The target was an HTH tetR-type domain-containing protein from Lachnospiraceae.

Target sequence: MPRQGLTKDAVVKTAARLVEEQGYDHLSLHKLADRLNIKPASLYTHIKGIDELYSSLGHLALSQLSDEMLHAATGKKPKDALRAIAFSYRDYAKRNPEMYRIIMKVPHSNLEDLVEKGRDVKSILFELLSQYTKEKAKVIYYSRYYHSLLHGFVSLETAGFFDDGFSLEESLSNIVDDFIRQLENS

Starting binder sequence: MSDYSDYKLKSYIQLAEAYADIIENGDSEPWQGKDSSFFKLLKKRLSEVYDLLTPEHKKLYDELFGD

Folding the sequences together gives this model.
Amino acid sequence: MPRQGLTKDAVVKTAARLVEEQGYDHLSLHKLADRLNIKPASLYTHIKGIDELYSSLGHLALSQLSDEMLHAATGKKPKDALRAIAFSYRDYAKRNPEMYRIIMKVPHSNLEDLVEKGRDVKSILFELLSQYTKEKAKVIYYSRYYHSLLHGFVSLETAGFFDDGFSLEESLSNIVDDFIRQLENS
Amino acid sequence: MSDYSDYKLKSYIQLAEAYADIIENGDSEPWQGKDSSFFKLLKKRLSEVYDLLTPEHKKLYDELFGD
Repeated sequence: MPRQGLTKDAVVKTAARLVEEQGYDHLSLHKLADRLNIKPASLYTHIKGIDELYSSLGHLALSQLSDEMLHAATGKKPKDALRAIAFSYRDYAKRNPEMYRIIMKVPHSNLEDLVEKGRDVKSILFELLSQYTKEKAKVIYYSRYYHSLLHGFVSLETAGFFDDGFSLEESLSNIVDDFIRQLENS
Repeated sequence: MSDYSDYKLKSYIQLAEAYADIIENGDSEPWQGKDSSFFKLLKKRLSEVYDLLTPEHKKLYDELFGD
């Protein structure tokens, strides 16, 4: 049993800071134990292996992203909420590039709790898109479409593809406007 | 949940207050109404921090999401 002052949540939060500092590929249980100033044996009471650590980080990252989207959408008309979500999504990926990278690897693990947290992100989009169409299949399609646009944009931005000096904010705004126009004409 | 900082707690309190103001002023959006997935997620997030809320903000939670 963990002792006073160290919880699984605290361990995972420390790991999140560590991975943002040192990069996705340099995370290890040994480094985490060192950062926490504990022996590796003590760490194993919370995290059974590196796969569980990455799954726990994925859970945290999806929770953080869904919280940002929830804040962005609250009180806004559907069009304004879609715009705000896009920019909050980009802002999350810019502030947390390594945690965002972990989100992209999470579906490969097929862990039930990670799938559930992905549903929280989807539920916001599904509710919004239901304002534009009653067809469930179209809601699913446009949700995948919008998520693909956002993921593609932030992935290319993070990889350094956008080096021509043109405004990224304007580009994202135009992409979102085109998507909304397509929704309104569907 | 126990890992939420004061910043996260403050953020969720501000969210709850903004939402309550929107409802009180009659400005609520239909897609964020009581039966929506949006409302259920908002409740879920605030429930996760309920024990950390002041008595005043617990009362706000109960008013927004009671039963």

All structures and outcomes described here were computed, so they are plausible predictions that no measurement has verified.

The first mutant carried W31→Y. The binder's W31, in the loop between its first two helices, lay against target A73, P78, A81, E127, L128 and Q131 and hydrogen-bonded to the K76 backbone. The model indicated essentially unaltered binding, and the starting design stayed. Tyrosine kept the hydrogen bond and the contacts with P78, L128 and Q131, while binder F38 picked up target I124, E127 and L128, perhaps compensating for the smaller ring.

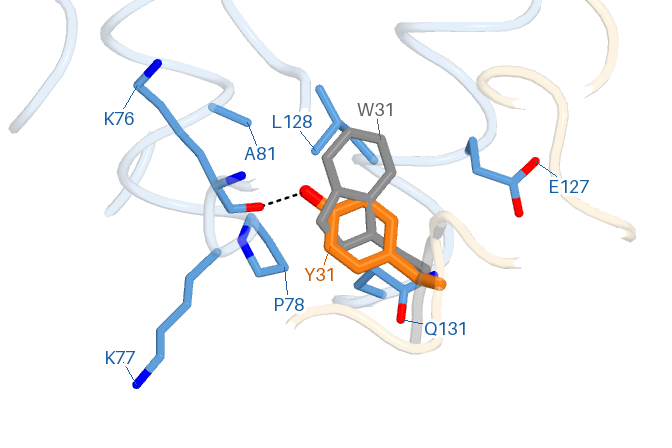
W31→Y beside target K76, P78, L128 and Q131, with the old side chain gray, the new one orange and target residues blue. In every panel, a dashed line is a polar contact in that particular model; the text follows the consensus of the predictions, so the two can differ.

Y12→F removed the hydroxyl from a helix 1 tyrosine that touched and hydrogen-bonded to target D67. Predicted affinity turned out about the same, and the swap was not kept. Phenylalanine still rested on D67, suggesting that the hydrogen bond had added little.

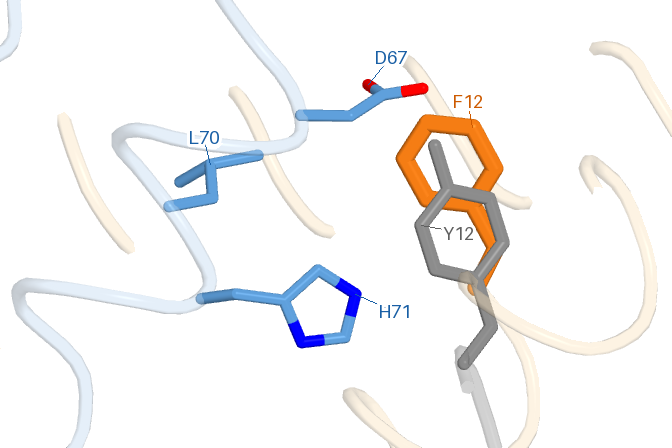
Y12→F with target D67, L70 and H71.

M1→Y changed the binder's N-terminal residue, which had no lasting contact with the target. With it installed, the mutant was modelled as an equivalent binder and was set aside. Tyrosine found no steady partner either, which probably explains the indifference.

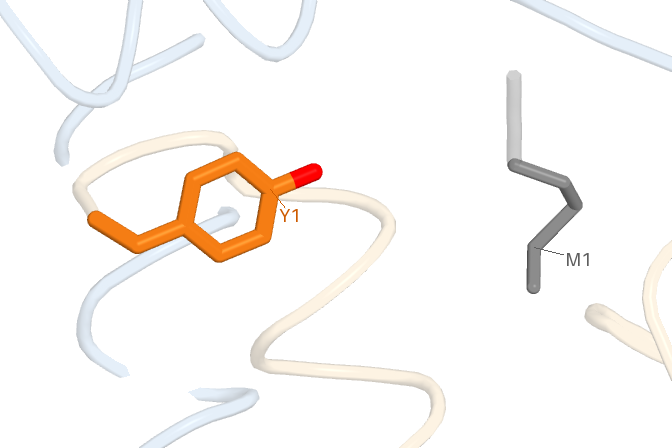
M1→Y, with the old binder laid onto the new pose and no target residue near enough to draw.

The next mutant combined W31→Y with Q32→D and S37→A. Next to W31, the binder's Q32 hydrogen-bonded to the backbone of target A73 and G75 and touched T74, while S37 in helix 2 hydrogen-bonded to target E127. This mutant was predicted to bind less tightly than the starting design and was dropped. The model could not place it reliably. Since W31→Y alone had been tolerated, the other swaps or the combination were the likely cause. Aspartate cannot donate hydrogen bonds to backbone carbonyls as glutamine can, and alanine lacks serine's hydroxyl.

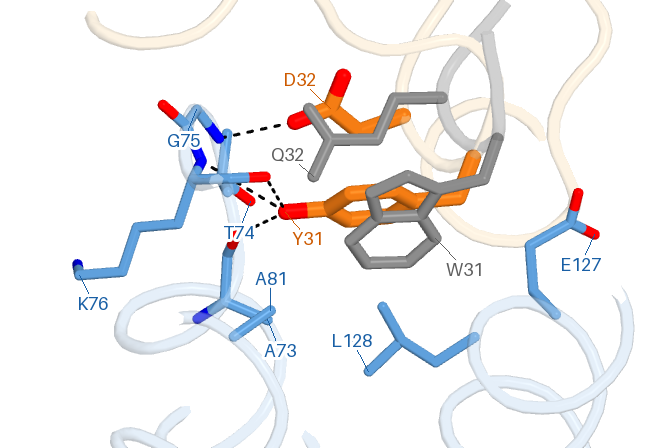
W31→Y and Q32→D with target A73, T74, G75, K76 and E127.

Y4→H, L15→H and R45→V came together. In the binder's helix 1, Y4 had no steady partner and L15 lay on target L70 and H71. R45, in helix 2, formed salt bridges with target D67 and D120 and a hydrogen bond with S66, though it sat near the positive K117. If tested, this mutant would be expected to fall far behind the starting design, so it was discarded. No dependable pose emerged. A polar ring against L70 and the loss of the salt bridges were both plausible costs.

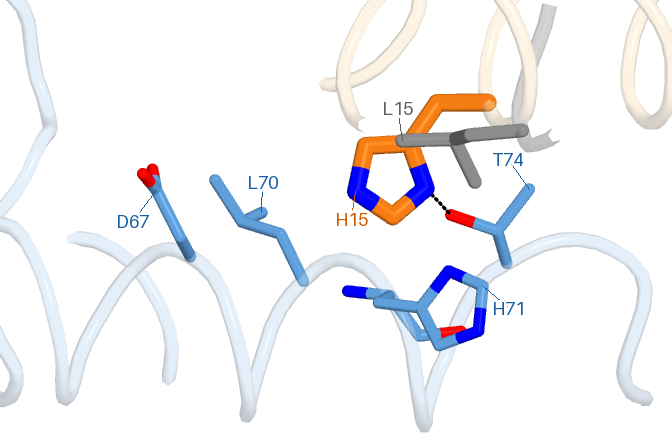
L15→H with target D67, L70, H71 and T74.

D21→I replaced a helix 1 aspartate that made no steady contact with the target. The model indicated improved binding, and this mutant became the best design so far. Isoleucine settled on target T74, whose methyl group probably suited a nonpolar neighbor better than a charge. The pose also shifted: binder D3 formed a salt bridge with target R17, Y7 reached Q64, and K10 came near the like-charged R95. Binder S11 and L15 lost hold of target H71, and Y12 no longer lay against D67. The gain may therefore have reflected the new seating as well as the new contact.

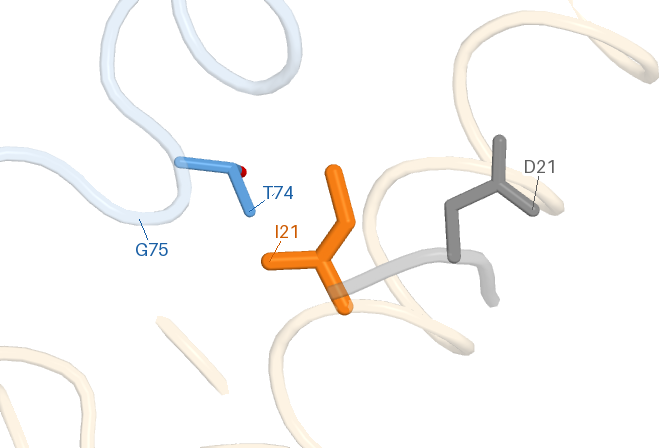
D21→I with target T74 and G75, the old binder laid onto the new pose.

K8→T, Q14→I and E29→Y were added to that design. In the binder's helix 1, K8 paired with target D9 but lay near the positive K13, and Q14 touched H71. E29, in the loop, rested on target K76 and K77. Predicted affinity turned out higher, and all three swaps were carried forward with I21 as the best design so far. T8 hydrogen-bonded to K13, and I14 spread across target D67, E68 and H71. Y29 covered target G75, K76 and K77 and hydrogen-bonded to the G75 backbone. Relief of charge repulsion and broader packing could both have helped, but no swap was tried alone.

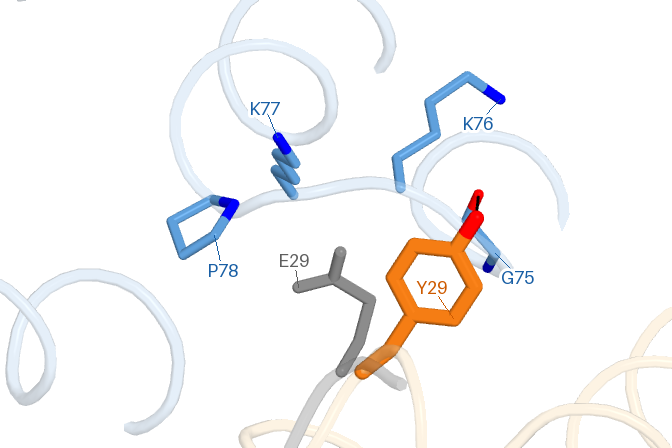
E29→Y with target G75, K76, K77 and P78.

Another mutant brought E17→P, I22→V and R45→L. The binder's E17 hydrogen-bonded to target H71, I22 touched T74, and R45 paired with D67. With these installed, it was modelled as a far inferior binder and was not kept. Its position on the target was uncertain. Proline may have distorted helix 1, valine has less reach than isoleucine, and leucine cannot form a salt bridge.

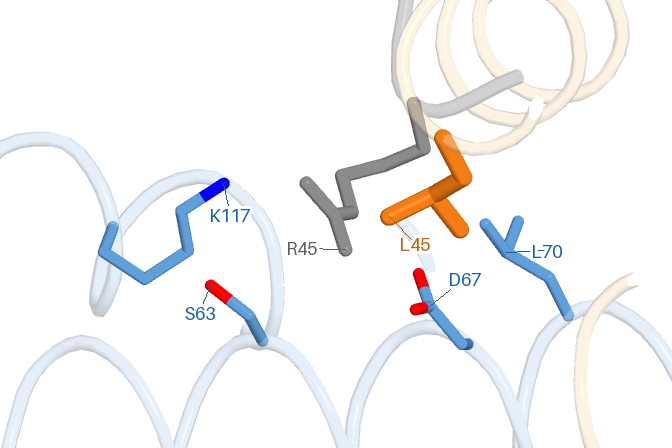
R45→L laid onto the earlier design's pose, with target S63, D67, L70 and K117.

Y29→A, L41→E and L52→S followed. The binder's Y29 covered target G75 to K77, while in helix 2, L41 lay on target L70, D120 and I124, and L52 touched D9. This mutant was predicted to bind far less tightly than the best design so far and was discarded. The model found no convincing arrangement. Every swap removed packing surface, and glutamate would have put a negative charge by D120 and against two hydrophobic residues.

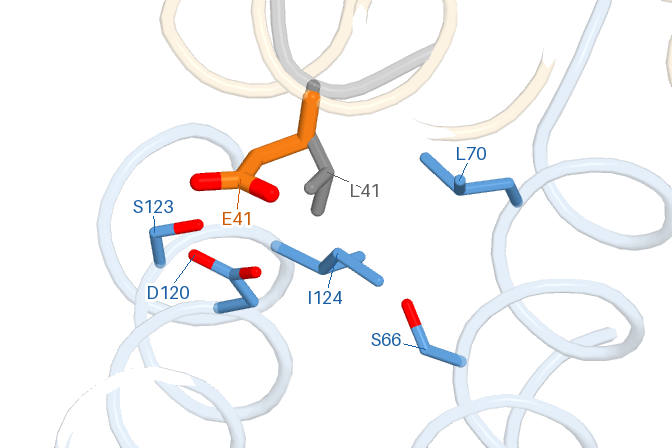
L41→E laid onto the earlier design's pose, with target L70, D120 and I124.

Y7→S shortened a helix 1 residue that rested on target Q64. If tested, it should come out about level with the best design so far, according to the model, so Y7 stayed. Serine only grazed target K13 and Q64, implying that the ring had contributed little.

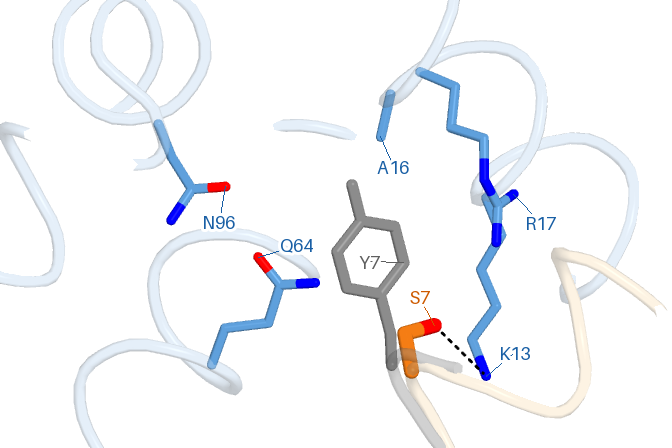
Y7→S with target K13, R17 and Q64.

A18→V enlarged a helix 1 residue facing target H71 and T74. The model indicated severely impaired binding, and alanine was retained. Valine touched the same residues, but binder K10 lost its salt bridge to target E68 and S11 its hydrogen bond to D67, while helix 2 gained contacts with D120 and E127. The branched side chain may have pushed helix 1 out of place, though these changes did not fully explain so large a drop.

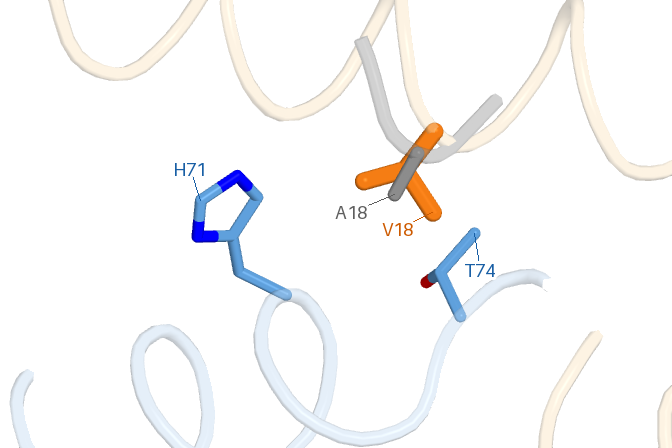
A18→V with target H71 and T74.

Y7→T returned to the binder tyrosine on target Q64. Predicted affinity turned out essentially unchanged, and the swap was left behind. Like serine, threonine just brushed target K13 and Q64, again suggesting a permissive position.

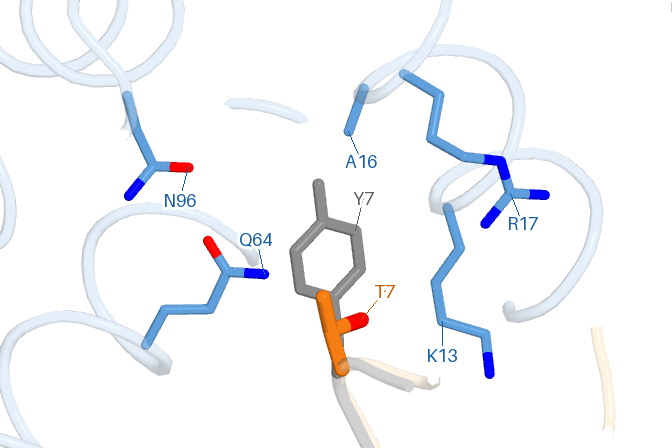
Y7→T with target K13, R17 and Q64.

S37→Y, F38→D and L42→F all fell in helix 2. In the best design so far, S37 only skimmed target E127 and L42 hardly reached L70, whereas F38 sat against L70, A73 and I124. With these swaps installed, the mutant was modelled as a much poorer binder and was dropped. It had no reliable pose. Aspartate on that hydrophobic patch was a likely liability, though the two new rings might also have crowded the interface.

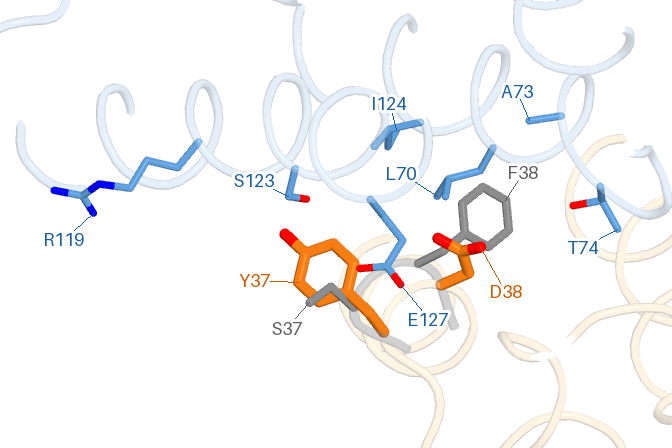
F38→D and S37→Y laid onto the earlier design's pose, with target L70, A73, I124 and E127.

I14→T, L41→H and R45→E were made together. The binder's I14 covered target D67, E68 and H71, L41 lay on L70, D120 and I124, and R45 paired with D67. The mutant was predicted to bind far more weakly and was not adopted. The model could not settle on a placement. Two nonpolar contacts had become more polar, and glutamate would be expected to repel D67, but the individual costs remained unknown.

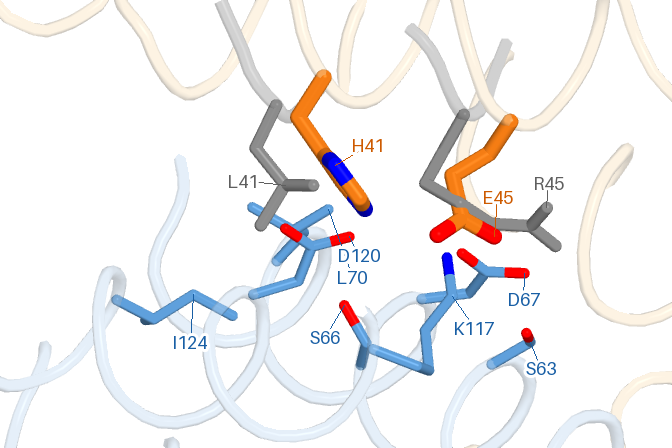
L41→H and R45→E laid onto the earlier design's pose, with target D67, L70, D120 and I124.

W31→Y was then tried on the best design so far, where tryptophan still lay among target A73, P78, A81, E127, L128 and Q131 and bonded to the K76 backbone. If tested, this mutant would be expected to run about level, so W31 stayed. Tyrosine hydrogen-bonded to the backbone of both A73 and K76 and kept most of the packing, although binder Y29 lost its bond to target G75. An aromatic ring with a hydrogen-bond donor again seemed sufficient.

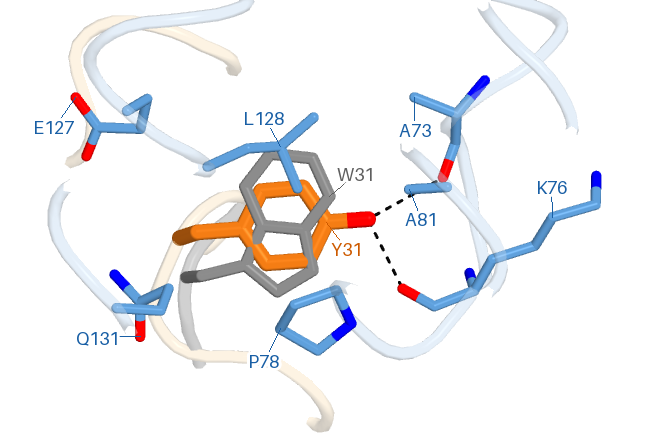
W31→Y with target A73, K76, P78, E127, L128 and Q131.

L41→P replaced the helix 2 leucine on target L70, D120 and I124. The model indicated greatly impaired binding, and the swap was rejected. No trustworthy pose was found. Proline probably both disturbed the helix and removed leucine's packing, in keeping with the poor predictions for the mutants carrying glutamate or histidine here.

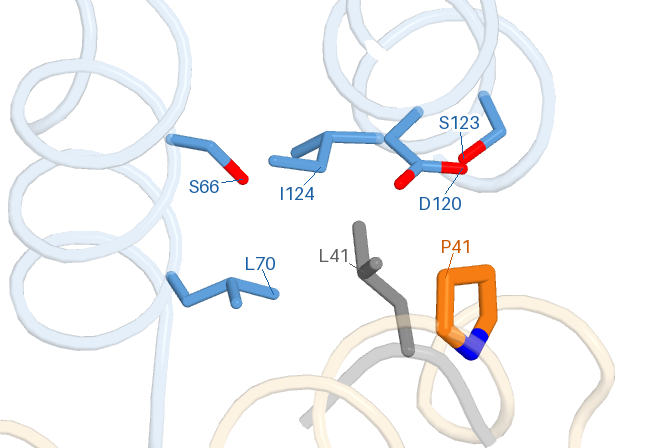
L41→P laid onto the earlier design's pose, with target L70, D120 and I124.

The best design overall carried K8→T, Q14→I, D21→I and E29→Y. It was predicted to bind far better than the starting design, with a confidently modelled interface.

Final binder sequence: MSDYSDYTLKSYIILAEAYAIIIENGDSYPWQGKDSSFFKLLKKRLSEVYDLLTPEHKKLYDELFGD

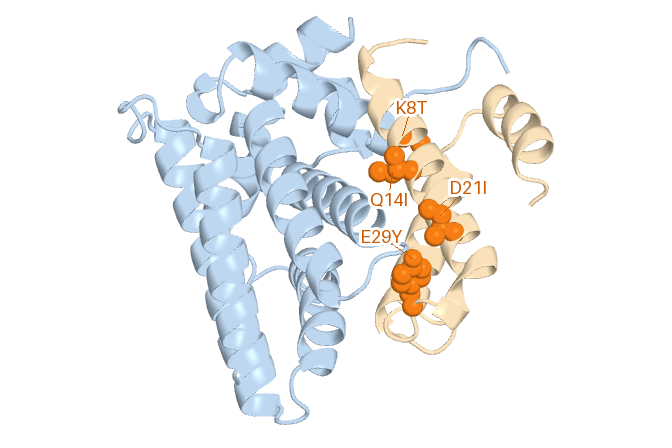
The whole final complex, with the target pale blue, the binder pale orange and side chains that differ from the start as orange spheres.

The predictions favored nonpolar packing along the target's L70, A73, T74 and I124, supplied by binder L15, I21, I22, F38 and L41, with a small alanine at binder position 18 against target H71 and T74. They favored an aromatic hydrogen-bond donor, tryptophan or tyrosine, at binder position 31 beside target P78 and L128, and Q32 bonded to the target backbone nearby. Binder T8, I14 and Y29 helped as a group. Binder R45 facing target D67 looked worth keeping, though it was only ever changed alongside other residues. Binder positions 1, 7 and 12 tolerated the swaps tried. The predictions argued against valine at position 18 and proline at 41 and, less directly, against charged or polar side chains on the target's hydrophobic patch or acidic ones near its D67 and D120.